The binder covers a mostly helical surface of a bacterial ATP-cone domain-containing protein, where hydrophobic side chains lie among acidic ones, next to a charged loop. It is an antibody Fv, made of VH and VL chains. Every structure and binding outcome here is computed, not measured.

Target sequence: MKKVIKRKGYEEEFNPEKIKIALEKASRDAGETQIFRIVEDVSRIALEFCEDKEIIDSQDIREVILSYLQDKYPKVYQAWIDYDKNIKNK

Starting design: VH: QVQLKQSGPGLVAPSQSLSITCTVSGFTLTMYNVSWVRQPPGKGLEWLGVIKLYGLTDYNSALKSRLTISKDNSKSQVFLKMNSLQSEDTARYYCASEKHGDHRLKYWGQGTSVTVSA VL: DVLMTQSPLSLPVSLGDQASISCRSSQSLLDSKGNNLLEWYLQKPGQSPKLLIYKASNRASGVPNRFSGSGSGTDFTLKISRVEAEDLGVYYCFQSNQYPQTFGGGTKLEIK

Backbone model:
């Protein structure tokens, strides 16, 4: 069981549901109709990234997901980045 | 199975450019950083540079003006270009990779022997 | 740039001996998370370098436990408890804490 999110130097269980929810929202905002495929692809990429890691930095996971989206689903990538900016400004 | 396969010329004339391609399989370039390392005959390893997830690069300070590292994620290829070659650039050139955040170059290409004829 | 200094440059041994290789960096290799970003590689004749140790003390997969890494900050050591013929080659330390990343000069482990 792969675990650990480190934002402020402490550990917690990896929560893929938060990623899925954010991804579904970004996909809808981008007008993307292949939401199930995008979620499945990102989940596969995240699992592959974590495969041989005992402790996983949440920033590293986020960067890998965004790198994949930038390459394969650029409109979803942009929607995610726009959402992040909006949240941070609040 | 992770593999890094290298291609490129073995013999280069002085003042010309070197181009080496590193083709990767078994992982996606969107989650790995790829570094280039060279080794002159009978000498030690020298780090040349890295290309990271978003295409950002960092280079060896002494060689920065002559180096370009680029990649094509869709073709699973990373490219090293070095300009203005001299005899001192004779070396075996390696590509090597690590998962983002790992700080360990786990996978290495077979190396490309490059000779700059005097 | 971070200067990496290895000693000795050449280490002649008999099979079964303990071997110890030193690596010193000109700057601390501790990152903000408390990791020492120092790696050890072995290069056997005619082969690509092979990762032995990462983050100063963690053995890579498949590396025998006779290899151990230790140290912190600027001073690091690789030890081989009982040298075998397959351990012969050139050992390099490598810092991955700052760009440009840098190798040490190498230590050749060879038979007396």
């Amino acid at each position: 069981m792969k675990k650990v999110i480190k934002r402020k130097g402490y550990e917690e269980e990896f929560n893929p549901e938060k990623i899925k929810i954010a991804l579904e929202k970004a996909s809808r905002d981008a007008g993307e109709t292949q939401i199930f495929r995008i979620v499945e692809d990102v989940s596969r990429i995240a699992l592959e990234f974590c495969e041989d890691k005992e402790i996983i930095d949440s920033q590293d996971i986020r960067e890998v997901i965004l790198s994949y989206l930038q390459d394969k689903y650029p409109k979803v990538y942009q929607a995610w980045i726009d959402y992040d900016k909006n949240i941070k400004n609040k | 199975q992770v593999q890094l396969k290298q291609s490129g010329p073995g013999l280069v004339a002085p003042s010309q450019s070197l181009s080496i391609t590193c083709t990767v399989s078994g992982f996606t370039l969107t989650m790995y950083n790829v570094s280039w390392v060279r080794q002159p005959p009978g000498k030690g390893l020298e780090w040349l540079g890295v290309i990271k997830l978003y295409g950002l690069t960092d280079y060896n300070s002494a060689l920065k003006s002559r180096l370009t590292i680029s990649k094509d994620n869709s073709k699973s290829q990373v490219f090293l270009k070095m300009n203005s070659l001299q005899s001192e650039d004779t070396a075996r050139y390696y590509c090597a990779s690590e998962k983002h955040g790992d700080h360990r170059l786990k996978y290495w290409g077979q190396g490309t022997s490059v000779t700059v004829s005097a | 740039d971070v200067l990496m200094t290895q000693s000795p440059l050449s280490l002649p041994v008999s099979l079964g001996d303990q071997a110890s290789i030193s690596c010193r960096s000109s700057q601390s290799l501790l990152d903000s998370k408390g990791n020492n970003l120092l790696e050890w590689y072995l290069q056997k004749p005619g082969q690509s370098p092979k990762l032995l140790i990462y983050k100063a003390s963690n053995r890579a997969s498949g590396v025998p436990n006779r290899f151990s890494g230790s140290g912190s900050g600027t001073d690091f050591t690789l030890k081989i408890s009982r040298v075998e013929a397959e351990d012969l080659g050139v050992y390099y330390c490598f810092q991955s804490n700052q760009y440009p990343q840098t190798f040490g000069g190498g230590t050749k482990l060879e038979i007396k």

Numbering runs sequentially along each chain rather than by an antibody scheme. Binder residues carry VH or VL; all others belong to the target.

At the outset, VH Thr30 and VH Met31 in CDR-H1, and VH Leu53 and VH Tyr54 in CDR-H2, rest against the helices. CDR-H3 meets the loop at Asp52 and Lys53, while VL Lys33 pairs with Asp57. This is our first working design.

Is it true that tyrosine in place of VH Phe27 would leave binding unaffected?

Result: No, binding is predicted to rise, and we keep the mutation. In CDR-H1, phenylalanine has no lasting target contact, and tyrosine only grazes Glu48. However, VH Thr28 gains hydrogen bonds to Glu48 and VH Asn73 bonds to Asp71, while VH Leu53 loses its backbone bond to Ser67. The benefit may therefore be indirect.

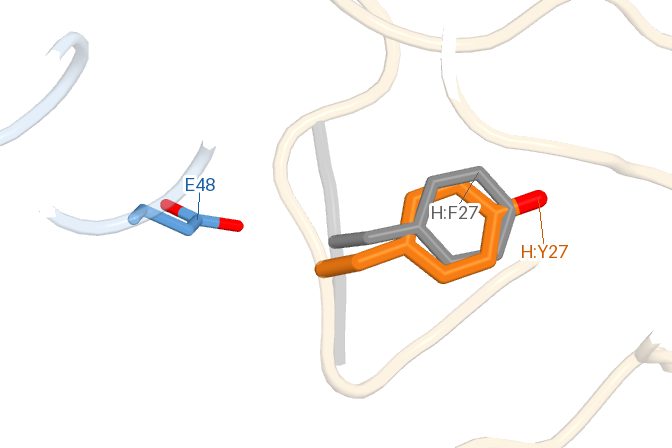
Tyrosine (orange) in place of VH Phe27 (gray), with the target's Glu48 (blue). Dashes in these pictures mark polar contacts in a single prediction; the text goes by what most predictions agree on, which may be fewer bonds.

If we put glycine in place of VH Asp102, does the binder hold on any differently?

Result: Yes, its predicted hold is far weaker, so aspartate stays. This CDR-H3 residue forms a salt bridge with Lys53, despite lying near the like-charged Asp52. The glycine candidate cannot be placed reliably, so blaming a lost polar contact or a floppier loop is conjecture.

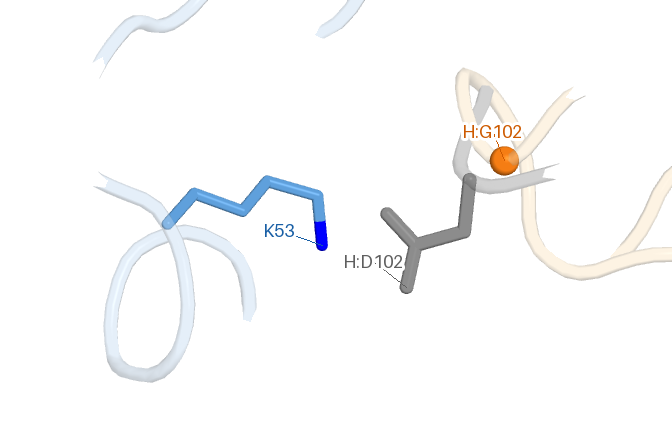
Glycine in place of VH Asp102, with Lys53.

Is leucine in place of VH Tyr54 worth having?

Result: Probably, yes. A gain is predicted, and this becomes the working design. Tyrosine hydrogen-bonds to the Glu63 backbone and touches Leu66, Ser67, Gln70 and Tyr77; leucine keeps only Leu66 and Ser67. Yet VH Leu53 recovers its Ser67 bond and VH Thr30 settles against Ser67 and Tyr68, although VH Thr28 releases Glu48. A smaller side chain may let its neighbours sit better.

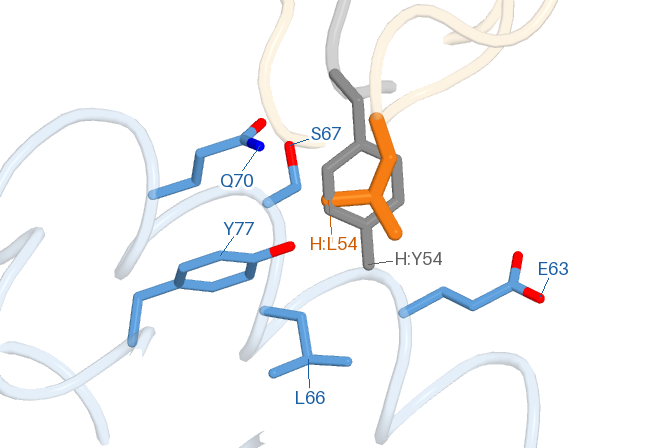
Leucine in place of VH Tyr54, with Glu63, Leu66, Ser67, Gln70 and Tyr77.

What is the net effect of methionine in place of VH Leu53?

Result: A net loss in predicted binding, so leucine remains. Both lie against Glu63, Val64 and Ser67 and bond to Ser67 through their backbone. With mixed changes elsewhere, the contacts do not explain the loss.

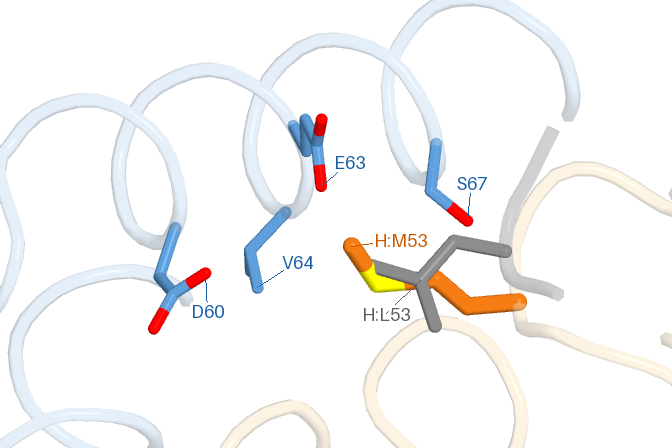
Methionine in place of VH Leu53, with Asp60, Glu63, Val64 and Ser67.

Would asparagine in place of VH Asp102 leave binding as it is?

Result: Yes, modelled binding is essentially unaffected, and we retain aspartate. The Lys53 salt bridge gives way to hydrogen bonds with Asp52 and Lys53. These, with relief from repulsion by Asp52, plausibly compensate. Set beside glycine, this suggests that polar contact matters more than charge.

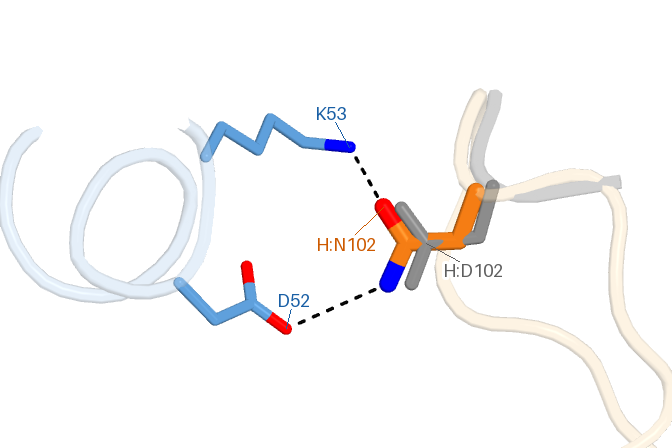
Asparagine in place of VH Asp102, with Asp52 and Lys53.

With isoleucine in place of VH Gly101, does the binder's grip change?

Result: Yes, it is predicted to weaken greatly, so glycine stays. Glycine only brushes Lys53 and Asp60, whereas isoleucine presses against both and Phe49. Its CDR-H3 neighbours lose hydrogen bonds, VH Lys99 to Phe49 and VH His100 to Asp60, and VH Lys99 approaches the like-charged Lys53. Bulk here seems to disturb the loop.

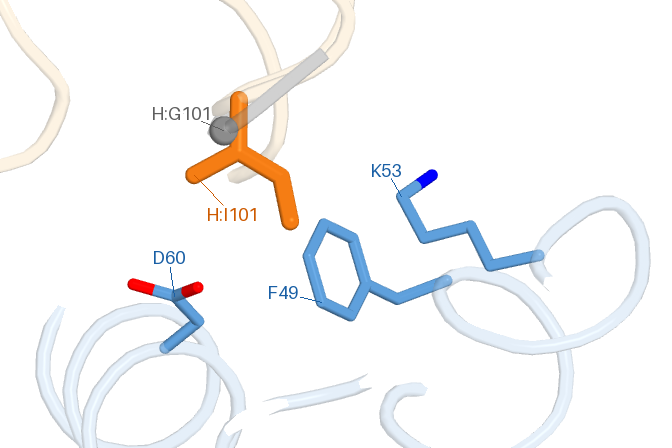
Isoleucine in place of VH Gly101, with Phe49, Lys53 and Asp60.

How about phenylalanine in place of VH His100: is it worthwhile?

Result: Probably not; binding is predicted to fall, and we keep histidine. Both rings contact Asp60 and Glu63, and phenylalanine adds Phe49. Only histidine can hydrogen-bond to those carboxylates, which likely suits this acidic patch better.

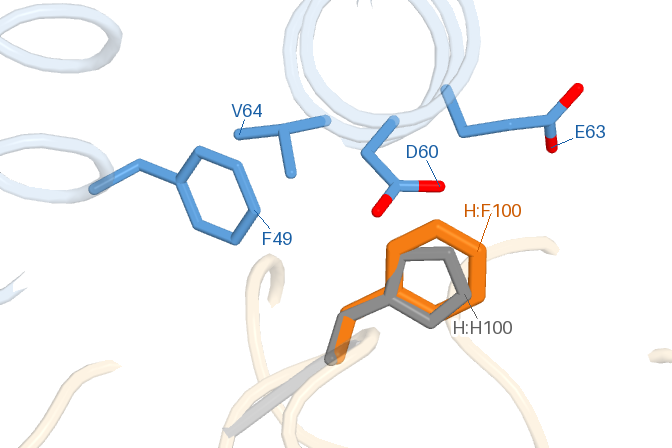
Phenylalanine in place of VH His100, with Phe49, Asp60, Glu63 and Val64.

What does lysine in place of VL Tyr99 do to binding overall?

Result: No net effect is predicted, and tyrosine stays. Neither residue steadily reaches the target from this CDR-L3 position. VH His100 loses its hydrogen bond to Asp60, at no evident cost.

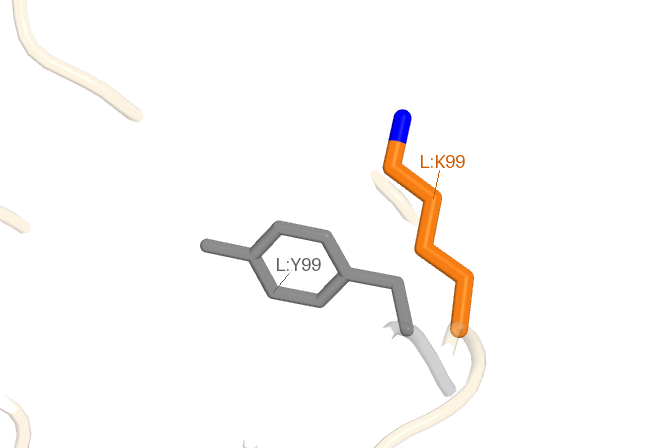
Lysine in place of VL Tyr99, with no target residue near enough to draw.

Is binding indifferent to arginine in place of VH Gly101?

Result: No, it is expected to drop, and we set the candidate aside. Where glycine hardly meets the target, arginine forms salt bridges with Asp60 and Glu63, while VH His100 loses its Asp60 bond. Complementary charge may offset some of the cost of bulk, which would explain why arginine fares less badly than isoleucine.

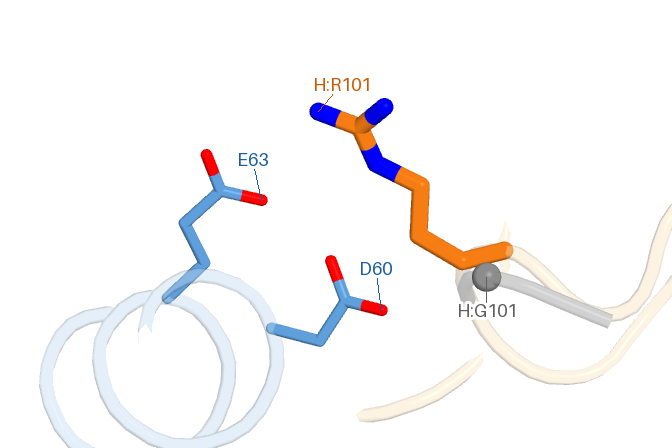
Arginine in place of VH Gly101, with Asp60 and Glu63.

If we take asparagine in place of VH Leu53, does the binder hold on differently?

Result: Yes, its computed hold is much poorer, so leucine stays. Asparagine keeps the Ser67 contacts and hydrogen-bonds to the Glu63 backbone, but gives up packing against Glu63 and Val64. Since methionine also falls short, the site seems to favor both leucine's hydrophobicity and its shape.

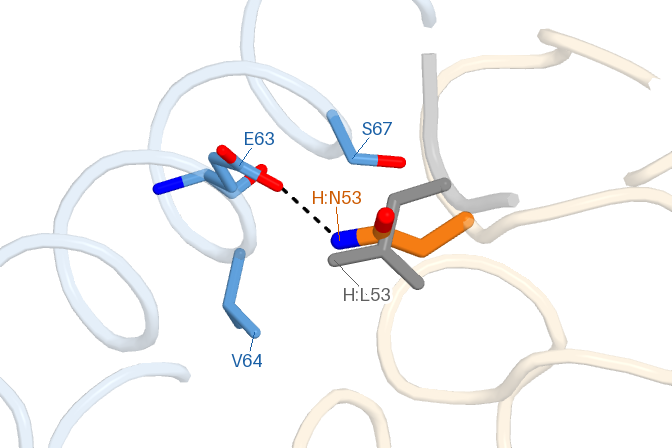
Asparagine in place of VH Leu53, with Glu63, Val64 and Ser67.

Would phenylalanine in place of VH Leu54 pay off?

Result: Probably not; weaker binding is predicted, and leucine remains. The ring adds Glu63 and Gln70 to leucine's contacts with Leu66 and Ser67, but VH Thr30 leaves Tyr68, among other shifts. As with tyrosine, an aromatic ring touches more yet may seat the surrounding loops less well.

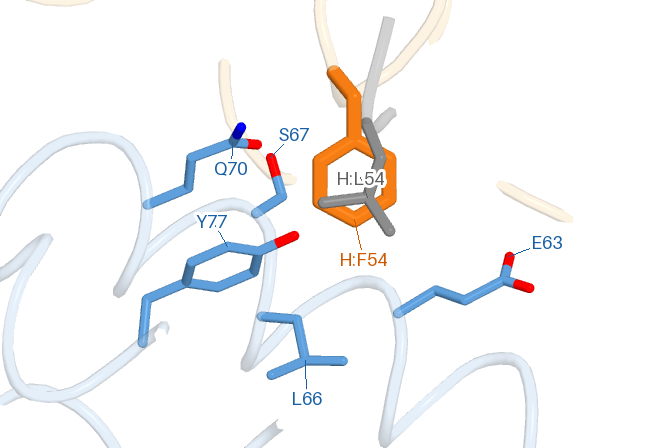
Phenylalanine in place of VH Leu54, with Glu63, Leu66, Ser67, Gln70 and Tyr77.

On balance, what comes of histidine in place of VH Lys99?

Result: No net change in predicted binding, so we stay with lysine. Lysine forms a salt bridge with Asp52 and hydrogen-bonds to the backbone of Glu48 and Phe49. Histidine still touches Phe49 but trades those bonds for packing and hydrogen bonding with Lys53, apparently an even exchange.

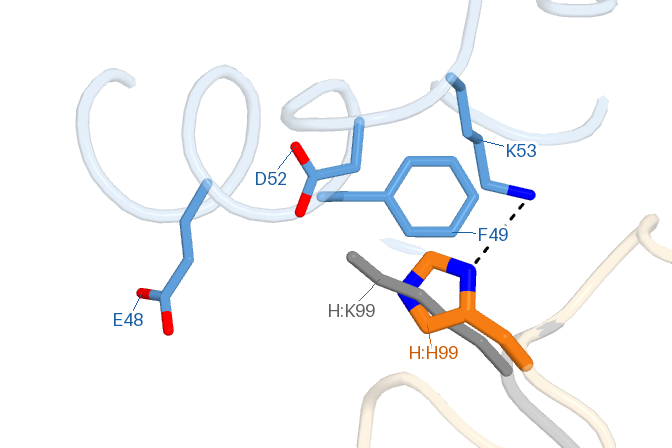
Histidine in place of VH Lys99, with Glu48, Phe49, Asp52 and Lys53.

Is it true that serine in place of VH His100 makes no difference?

Result: No, predicted binding drops sharply, and histidine stays. Serine preserves the backbone bond to Lys53 but neither bonds to nor rests against Asp60 and Glu63. Phenylalanine, which keeps the packing, loses less, so ring size and polarity both appear to count.

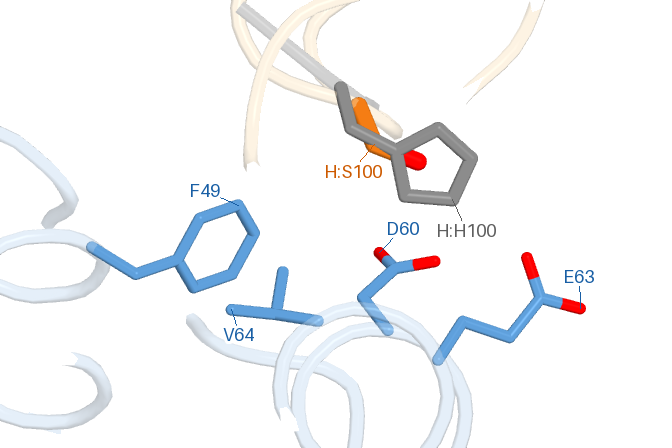
Serine in place of VH His100, with Phe49, Asp60, Glu63 and Val64.

Does valine in place of VH Thr30 alter the hold on the target?

Result: Yes, the candidate is predicted to hold on better and becomes the working design. Valine keeps the backbone bond to Ser67 and the contact with Tyr68, shedding threonine's packing against Ser67 and Asp71. No new contact explains the gain, though exchanging a hydroxyl for a methyl may suit the Tyr68 ring.

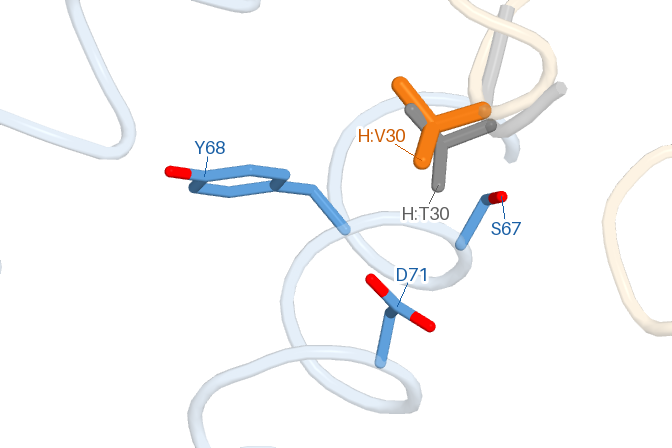
Valine in place of VH Thr30, with Ser67, Tyr68 and Asp71.

Is serine in place of VH Thr28 worth adopting?

Result: Not for binding; no change is expected, and threonine remains. Neither has a persistent target contact at this CDR-H1 position. VH His100 gains a backbone bond to Lys53, without apparent benefit.

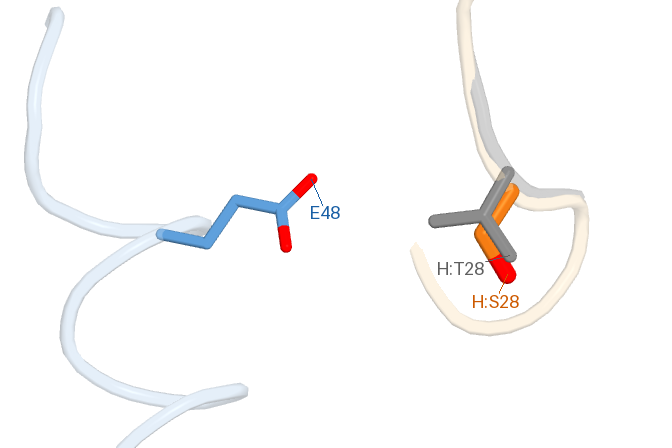
Serine in place of VH Thr28, with Glu48.

What is the net effect of isoleucine in place of VH Leu56?

Result: Essentially none is predicted, and we keep leucine. Neither isomer steadily engages the target from this part of CDR-H2, which probably explains the tolerance.

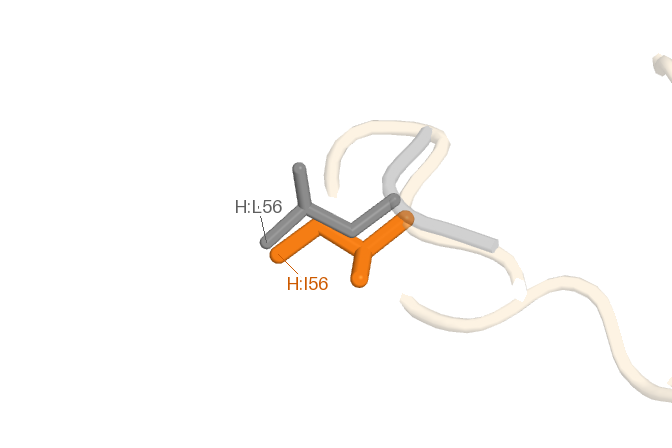
Isoleucine in place of VH Leu56, with no target residue near enough to draw.

The best design overall carries tyrosine in place of VH Phe27, valine in place of VH Thr30 and leucine in place of VH Tyr54. It is predicted to bind far better than the starting design, with moderate confidence in the modelled interface.

Final design: VH: QVQLKQSGPGLVAPSQSLSITCTVSGYTLVMYNVSWVRQPPGKGLEWLGVIKLLGLTDYNSALKSRLTISKDNSKSQVFLKMNSLQSEDTARYYCASEKHGDHRLKYWGQGTSVTVSA VL: DVLMTQSPLSLPVSLGDQASISCRSSQSLLDSKGNNLLEWYLQKPGQSPKLLIYKASNRASGVPNRFSGSGSGTDFTLKISRVEAEDLGVYYCFQSNQYPQTFGGGTKLEIK

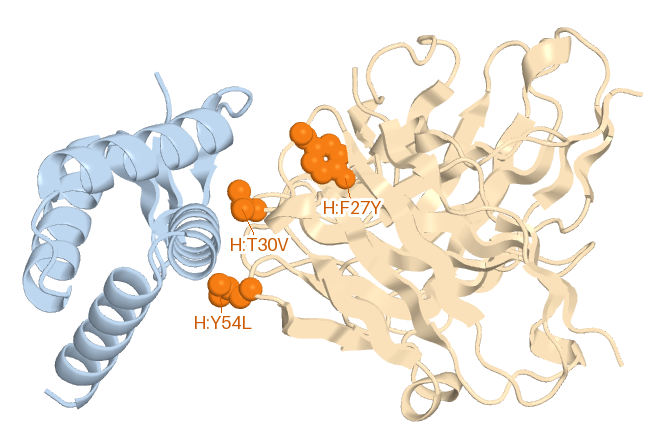
The final complex, with the target pale blue, the binder pale orange and the mutated side chains as orange spheres.

What, then, does this target want? Along the helices, the predictions favor aliphatic side chains of modest size: VH Val30 against Tyr68, VH Leu53 against Glu63, Val64 and Ser67, and VH Leu54 against Leu66, Ser67 and Gln70. They also favor VH Tyr27 at the rim. VH Met31, over Ile45, Phe49 and Val64, and VL Lys33, paired with Asp57, belong to the interface too, though alternatives are untested.

At the charged patch, they favor VH His100 facing Asp60 and Glu63, glycine at VH 101, and polar partners for Asp52 and Lys53: lysine or histidine at VH 99, aspartate or asparagine at VH 102. They disfavor methionine or asparagine at VH 53, aromatic rings at VH 54, phenylalanine or serine at VH 100, bulk at VH 101 and glycine at VH 102. On this surface, a side chain's fit with its neighbours appears to matter more than how much of the target it touches.